# Sequence edits to a minibinder against a Bacillaceae DinB family protein

Target, a DinB family protein (possibly a single domain): MNGTDTVVLNIKEIRRRSIKVWQAIPDDKLDWKPDKEAMTCVEMVRHVLESEYYYHLAIKNLGSLKEFDSPFEKIPLQSIKDELEFAASYHQQFLDMITTFSEEDLTNIQ

Starting minibinder, 68 residues: MSFLEFLFKSVKSKKDVDFAAGYFALLFFGAENEEMQDKILRKLKELNKKYNSPEAKFVIGILEEYRQ

A model of the two together, with the target as the first chain:
Amino acid sequence: MNGTDTVVLNIKEIRRRSIKVWQAIPDDKLDWKPDKEAMTCVEMVRHVLESEYYYHLAIKNLGSLKEFDSPFEKIPLQSIKDELEFAASYHQQFLDMITTFSEEDLTNIQ
Amino acid sequence: MSFLEFLFKSVKSKKDVDFAAGYFALLFFGAENEEMQDKILRKLKELNKKYNSPEAKFVIGILEEYRQ
């Protein structure tokens, strides 16, 4: 098992644990926010899923994106289950990219 | 965690901080223990001191509430 295999395993495990936490949020807490200008729990979940895709493209671009045309922002806000299903292919694409990295590739992503 | 350090070093703009906050939240919820959660939260706060992003501030607030 090389360094990229270890990174992939860590990312998968992190995602699995996070999903368990998010799926345990009571339905009456999904729209809760600490103040009226904050994100709701569902908006937060979407933002987290979208952030992985942003970093997928930023890593591929070797730096910050000039413009980010997010597919996550083109759909209405959904349930947590549906958000996770929508994000699943993007998560797999992120993992697939990382499996192609060498140790030098990981070092050069600065 | 080497990936956490990678994400920290990848931030070059305020927009990057917004998405770093999102991914740090993923790492926080998926962390193995409270010590790692605290480390992740501290790093995100440190990162946002330079950029002062409102979105990152909201994320930080949610994570702090979760840890109480």
């Amino acid at each position: 098992m090389n360094g990229t295999d270890t990174v992939v395993l860590n990312i998968k495990e992190i995602r699995r644990r996070s999903i368990k936490v998010w799926q345990a949020i009571p339905d009456d807490k999904l729209d809760w926010k600490p103040d009226k200008e904050a994100m709701t729990c569902v908006e937060m979940v979407r933002h987290v899923l979208e952030s992985e895709y942003y970093y997928h493209l930023a890593i591929k671009n070797l730096g910050s994106l000039k413009e980010f045309d997010s597919p996550f922002e083109k759909i209405p806000l959904q349930s947590i289950k549906d958000e996770l299903e929508f994000a699943a292919s993007y998560h797999q694409q992120f993992l697939d990219m990382i499996t192609t990295f060498s140790e030098e590739d990981l070092t050069n992503i600065q | 965690m080497s990936f956490l350090e990678f994400l920290f070093k990848s931030v070059k703009s305020k927009k990057d901080v917004d998405f770093a906050a999102g991914y740090f939240a993923l790492l926080f919820f998926g962390a193995e223990n409270e010590e790692m959660q605290d480390k992740i939260l501290r790093k995100l706060k440190e990162l946002n001191k330079k950029y002062n992003s409102p979105e990152a501030k909201f994320v930080i607030g949610i994570l702090e509430e979760y840890r109480q």

The site was largely helical. Binder helix 1 lay against target I11, Y55, I59, F94 and I109, while helix 2 ran from target Y54 and S64, past S51 and E52, to I14, R15 and S18. Helix 4 met the target near M39 and M44.

All structures and outcomes here were computed, and no affinity was measured. Each mutant was made from, and compared with, the best design so far. Edited residues belong to the binder, and their partners to the target.

Mutant 1 combined F6L, S10T, G22P and L26E. F6 had rested on target I59 and I109, S10 had grazed Y55, G22 had grazed H47, V48 and S51, and L26 had contacted I14, R15, S18, W22 and V48. Predicted affinity rose, and all four edits were kept. E26 formed a salt bridge with target R15 and a hydrogen bond with S18. P22 packed against target H47, V48 and S51, T10 against Y55 and A58, and L6 against F101 and I109. Charge pairing and fuller packing probably helped, although no edit was isolated.

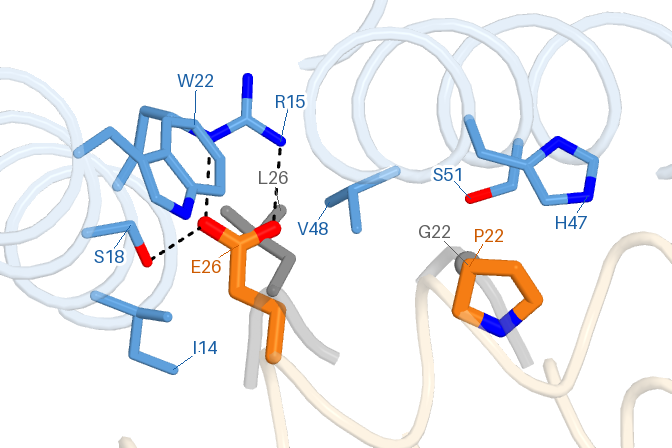
L26E and G22P, with old side chains gray, new ones orange, and target residues including R15, S18, H47, V48 and S51 blue. Only one of the repeated predictions is pictured each time, with dashes for its possible hydrogen bonds; a bond that most other predictions lack is treated as absent in the text.

Mutant 2 carried K12E and Y23F. Loop residue K12 had brushed target S64, and Y23, in helix 2, had lain against S51, E52 and Y55, hydrogen-bonding to E52. The calculation disfavored the pair. E12 bonded to the target S64 backbone, while F23 touched E52 and F94 but left S51 and Y55. That altered packing may have mattered, as may the charge reversal.

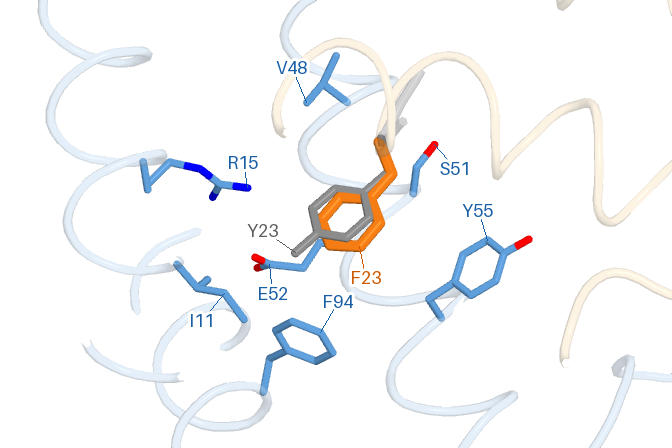
Y23F beside target S51, E52, Y55 and F94.

Mutant 3 introduced D16Y, F19W and F24V into helix 2. D16 had hydrogen-bonded to target Y54 and S64, F19 had contacted Y54 and F68, and F24 had met Y55. Predicted affinity fell sharply. The binder could not be placed reliably, so lost hydrogen bonds and crowding by larger rings remained conjectures.

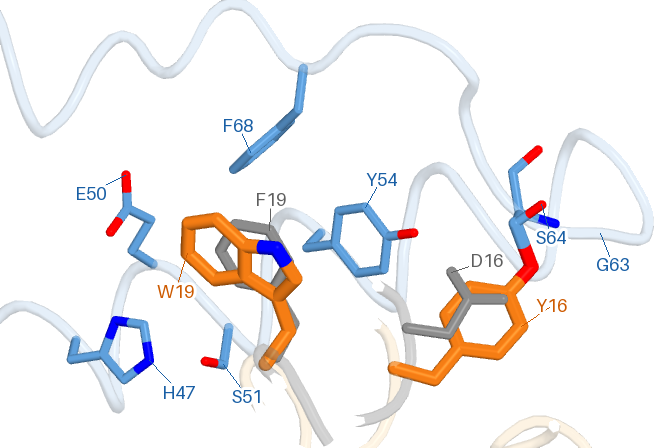
F19W and D16Y with target S51, Y54, S64 and F68.

Mutant 4 comprised M1L, E5D, D16E and E32Y. M1 had touched target I109, D16 had bonded to Y54 and S64, loop residue E32 had skimmed N10, and E5 had no steady partner. It was strongly disfavored by the calculation, and no dependable arrangement emerged. Since glutamate preserves charge, side-chain length at binder position 16 may have mattered.

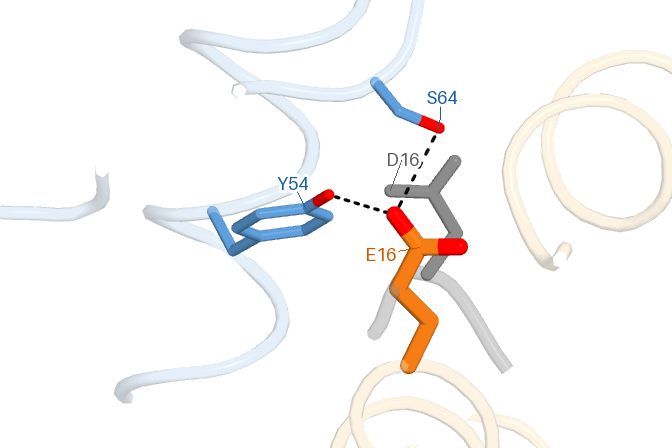
D16E with target Y54 and S64.

Mutant 5 contained E5D, D16N, Y23I and E32R. E5 and E32 had made little or no contact, whereas D16 had hydrogen-bonded to target Y54 and S64, and Y23 to E52. Predicted affinity was far lower, and the binding geometry was uncertain. Neutralizing D16 or placing a β-branched residue in helix 2 could each have contributed.

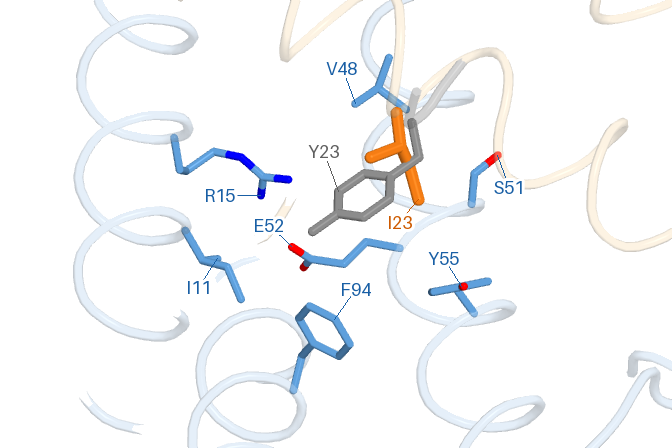
Y23I near target S51, E52, Y55 and F94.

Mutant 6 joined M1S, F19E and G30L. M1 had contacted target I109, F19 had leaned on Y54 and F68, and G30 had just reached I14 and R17. The edits were predicted to destabilize the complex greatly, leaving no trustworthy model. One possible cause was a carboxylate replacing a ring among aromatic neighbors and near target E50.

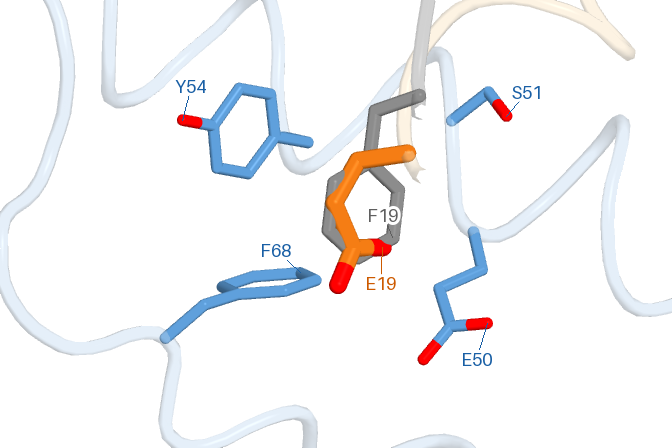
F19E with target E50, S51, Y54 and F68.

Mutant 7 carried V11T, K15R and P54K. Loop residue V11 had packed against target Y55, K15 in helix 2 had lightly touched Y54 and the L65–F68 loop, and P54 in helix 4 had no lasting contact. Predicted affinity rose markedly, and this became the best design so far. T11 hydrogen-bonded to target Y55, binder R15 lay on Y54 and bonded to the L65 and K66 backbone, and K54 grazed E37. The new hydrogen bonds plausibly explained the gain, since arginine can bridge neighboring carbonyls, but the edits shared the credit.

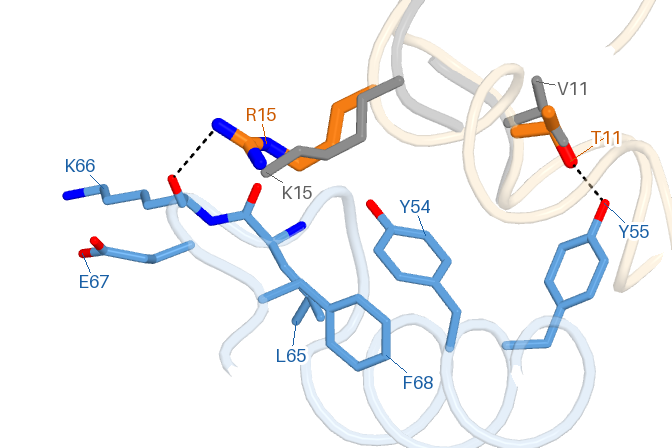
K15R and V11T with target Y54, Y55, L65 and K66.

Mutant 8 combined E5N, L7A and A20L. L7 in helix 1 and A20 in helix 2 had both contacted target Y55, while E5 had lacked a partner. Predicted affinity fell steeply. A7 and L20 still touched Y55, but binder T10 and T11 lost their contacts with it. Redistributing bulk around this ring probably disturbed its fit.

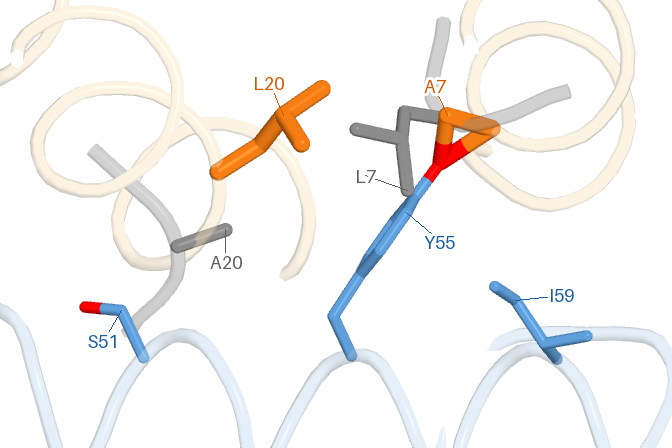
L7A and A20L with target S51, Y55 and I59.

Mutant 9 introduced L7I, A20N and F58L. L7 and A20 had met target Y55, and F58, in helix 4, had covered M39 and M44. Predicted affinity was lower. I7 and N20 retained Y55, and N20 hydrogen-bonded to target S51, but L58 disengaged and binder S13 and R15 lost bonds to target S64 and L65. Those losses may have outweighed the new bond.

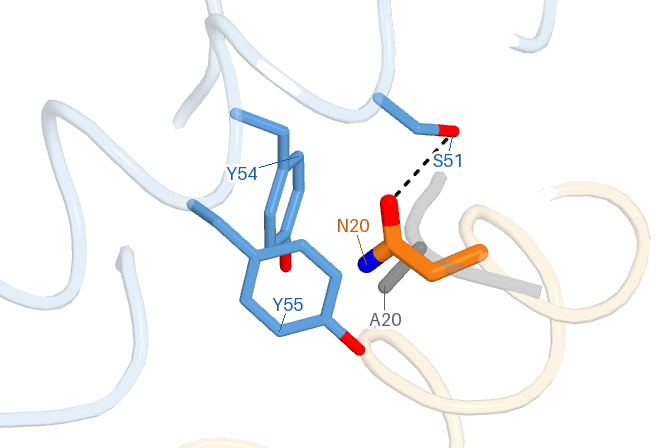
A20N with target S51, Y54 and Y55.

Mutant 10 comprised T10S, R15K, Y23W and E26I. T10 had touched target Y55, A58 and I59, binder R15 had bonded to L65 and K66, Y23 to E52, and E26 to target R15 and S18. The calculation strongly disfavored it. W23 reached target I14 and V48 and bonded to S51, but S10 kept only Y55, K15 only Y54, and I26 only V48. Losing the salt bridge and loop hydrogen bonds was a likely cost.

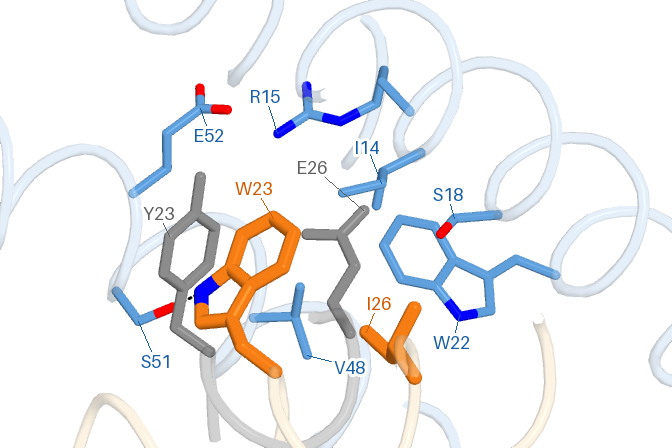
Y23W and E26I with target I14, R15, S18, V48 and E52.

Mutant 11 contained F3V, K9V, D16V and P22M. In helix 1, F3 had sat among target V7, I11, F94 and I98, and K9 against I109 and Q110. D16 had bonded to target Y54 and S64, and P22 had met H47, V48 and S51. Predicted affinity was much lower. Without a reliable structure, the loss could not be traced to any one edit.

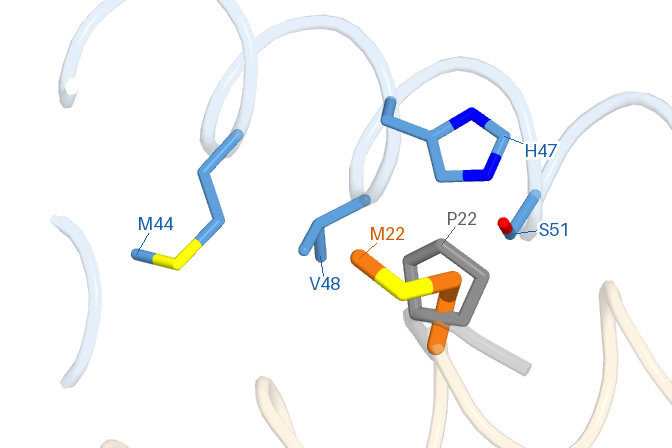
P22M with target M44, H47, V48 and S51.

Mutant 12 joined F3W, L7M, F19S and A25M. F3 had occupied the hydrophobic patch around target F94, L7 had touched Y55, F19 had contacted S51, Y54 and F68, and A25 had skimmed M44. The set was predicted to destabilize the complex. W3 spread to target N10, Y55 and I59, M7 retained Y55, and M25 settled on M44, but S19 kept only Y54. The added packing apparently did not compensate for the missing ring.

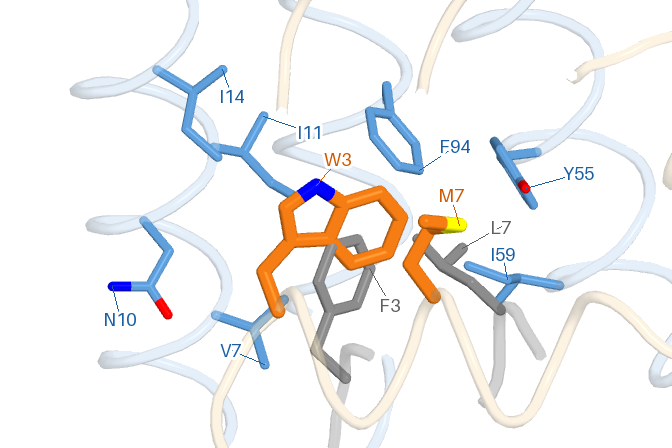
F3W and L7M with target N10, I11, Y55, I59 and F94.

Mutant 13 carried S2N, F3Y, E5Y and F24S. S2 had touched target L106, F3 the F94 patch and F24 only marginally Y55, while E5 had been unengaged. Predicted affinity fell substantially. N2 retained target L106 and Y5 gained I109, but Y3 lost F94 and I98, and S24 had no partner. Reduced hydrophobic packing offered an explanation, though it could not be assigned to F3Y alone.

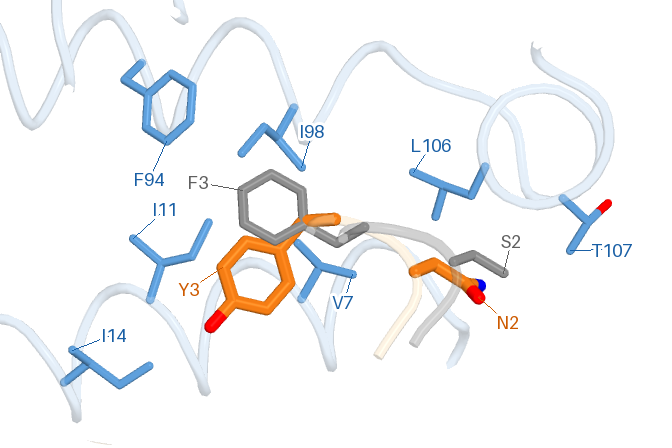
F3Y and S2N with target V7, I11, F94, I98 and L106.

Mutant 14 combined F3L, R15V and F24I. F3 had filled the target F94 patch, binder R15 had engaged Y54, L65 and K66, and F24 had brushed Y55. It was heavily disfavored by the calculation. L3 touched only target I11, V15 scarcely reached Y54, and I24 made no steady contact. The smaller side chains probably could not span the same distances.

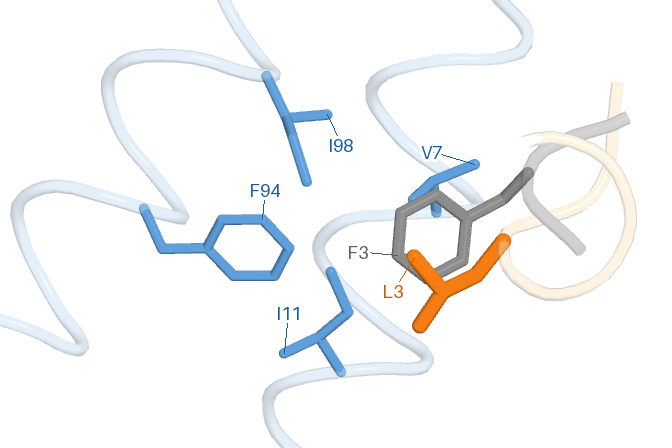
F3L with target V7, I11, F94 and I98.

Mutant 15 paired D16V with A20W. D16 had hydrogen-bonded to target Y54 and S64, and A20 had abutted Y55. Predicted affinity was far lower, with no credible placement of the binder. Valine cannot make those side-chain bonds, and tryptophan may have been too large for the space beside Y55.

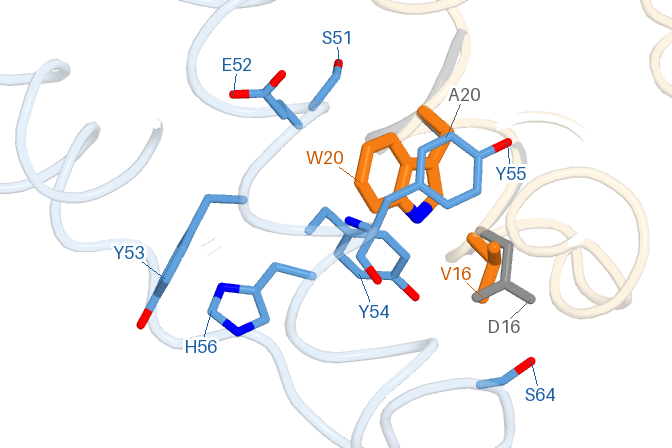
D16V and A20W laid onto the earlier design's pose, with target S51, Y54, Y55 and S64.

Mutant 16 paired D16Y with Y23R. D16 had bonded to target Y54 and S64, and Y23 had contacted S51, E52 and Y55. Predicted affinity fell. The binder shifted, and Y16 left the former partners for a surface including target A58, I59 and I109. R23 formed a salt bridge with target E52 but approached target R15. Repulsion and the lost D16 bonds may have offset the new pairing.

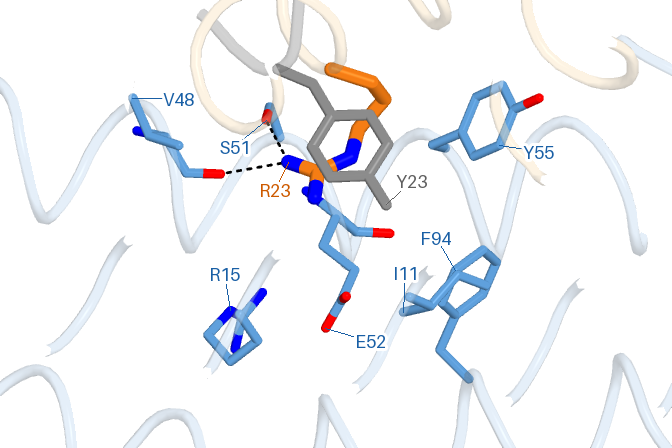
Y23R with target R15, V48, S51, E52 and Y55.

Mutant 17 comprised F3Y, L7I, F19H and Y23L. F3 had met the target F94 patch, L7 had touched Y55, F19 had rested on Y54 and F68, and Y23 had bonded to E52. Predicted affinity was essentially unchanged. Y3 kept target I11 and F94, I7 kept Y55, H19 preserved the aromatic contacts and bonded to S51, and L23 packed against S51, E52 and Y55. Largely conserved packing seemed sufficient, although opposing effects could have canceled. The edits were not adopted.

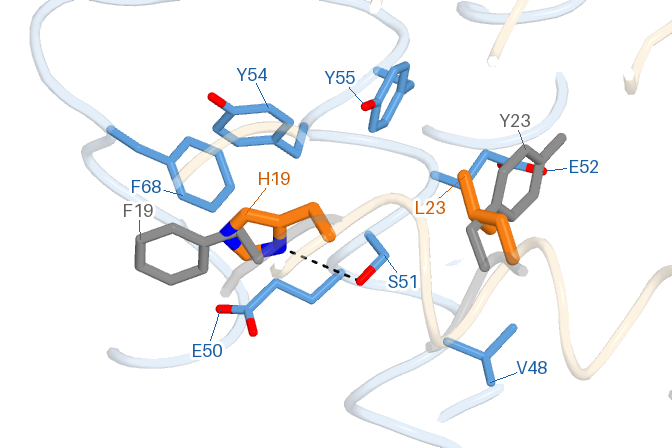
Y23L and F19H with target S51, E52, Y54, Y55 and F68.

Mutant 18 carried S13N and Y23L. Loop residue S13 had hydrogen-bonded to target S64, and Y23 had lain on S51, E52 and Y55, bonding to E52. The calculation favored the pair, and both were carried forward. In a shifted pose, N13 kept the S64 bond, while L23 retained the tyrosine's packing partners and added target F94. Binder F3, L6 and T10 gained target I59, L106 and G63, respectively. Better overall seating may have outweighed the lost hydrogen bonds to target E52 and K66.

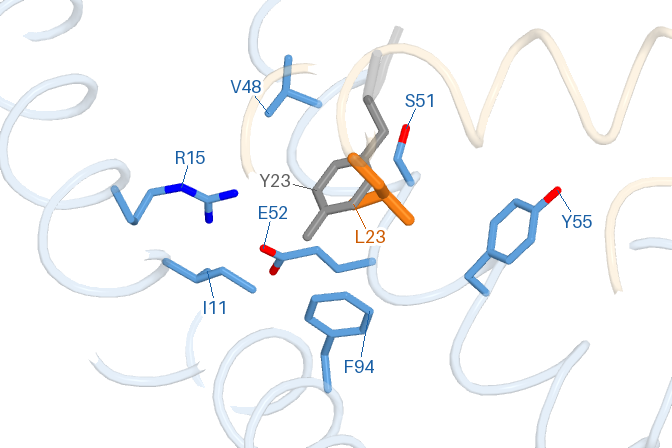
Y23L with target S51, E52, Y55 and F94.

Mutant 19 introduced E5R, R15Y, L23F and F29M. E5 had touched target L106, binder R15 had bonded to Y54 and L65, L23 had contacted S51, E52, Y55 and F94, and F29 had met I14. The edits were predicted to destabilize the complex severely. R5 and M29 disengaged, Y15 lay on target Y54 and F68 without hydrogen bonds, and F23 touched only E52 and F94, as in mutant 2. Several losses probably accumulated.

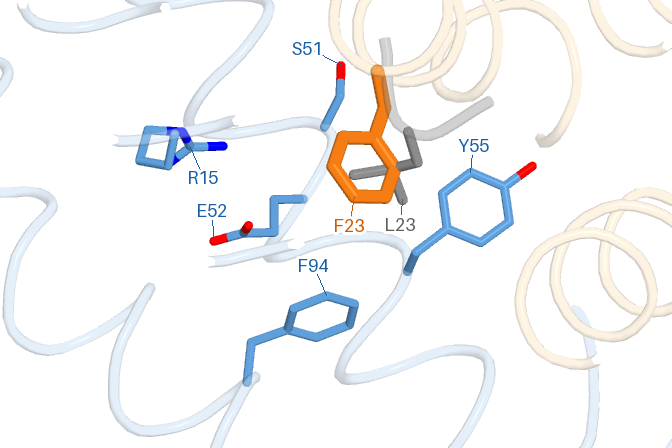
L23F with target R15, S51, E52, Y55 and F94.

Mutant 18 was the best design overall, with a confidently modelled interface and much higher predicted affinity than the start. It carried F6L, S10T, V11T, S13N, K15R, G22P, Y23L, L26E and P54K.

Final sequence: MSFLELLFKTTKNKRDVDFAAPLFAELFFGAENEEMQDKILRKLKELNKKYNSKEAKFVIGILEEYRQ

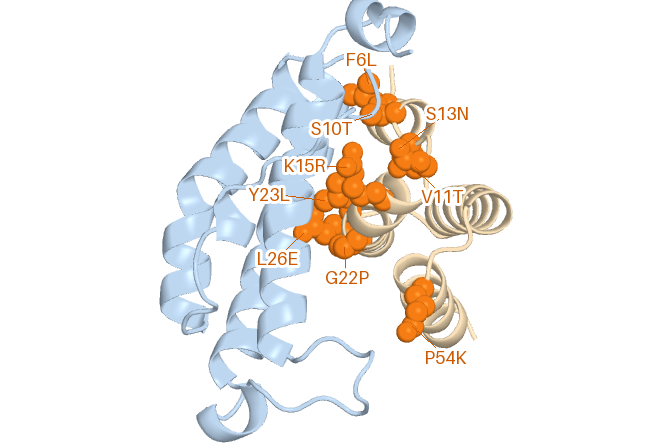
The final complex, with the target pale blue, the binder pale orange and side chains differing from the start as orange spheres.

Because edits were always grouped, the preferences at each position were inferred. The predictions favored a binder centered on target Y54, Y55 and the S64 loop, with hydrogen bonds from binder T11, N13, R15 and D16. They favored close packing around target Y55 from binder L7, T10 and a small A20, and a modest ring at position 19 against target Y54 and F68, where histidine appeared tolerable in place of phenylalanine. Hydrophobic F3 and L6 covered the target surface around I59, F94 and F101. Further along helix 2, the favored combination was compact P22, aliphatic L23 and acidic E26 facing target R15.

The calculation disfavored every mutant that replaced binder D16 or R15, enlarged A20, or put phenylalanine, tryptophan, isoleucine or arginine at position 23. The predictions also argued against shrinking F3, removing or enlarging the ring at position 19, and giving up the charge at position 26.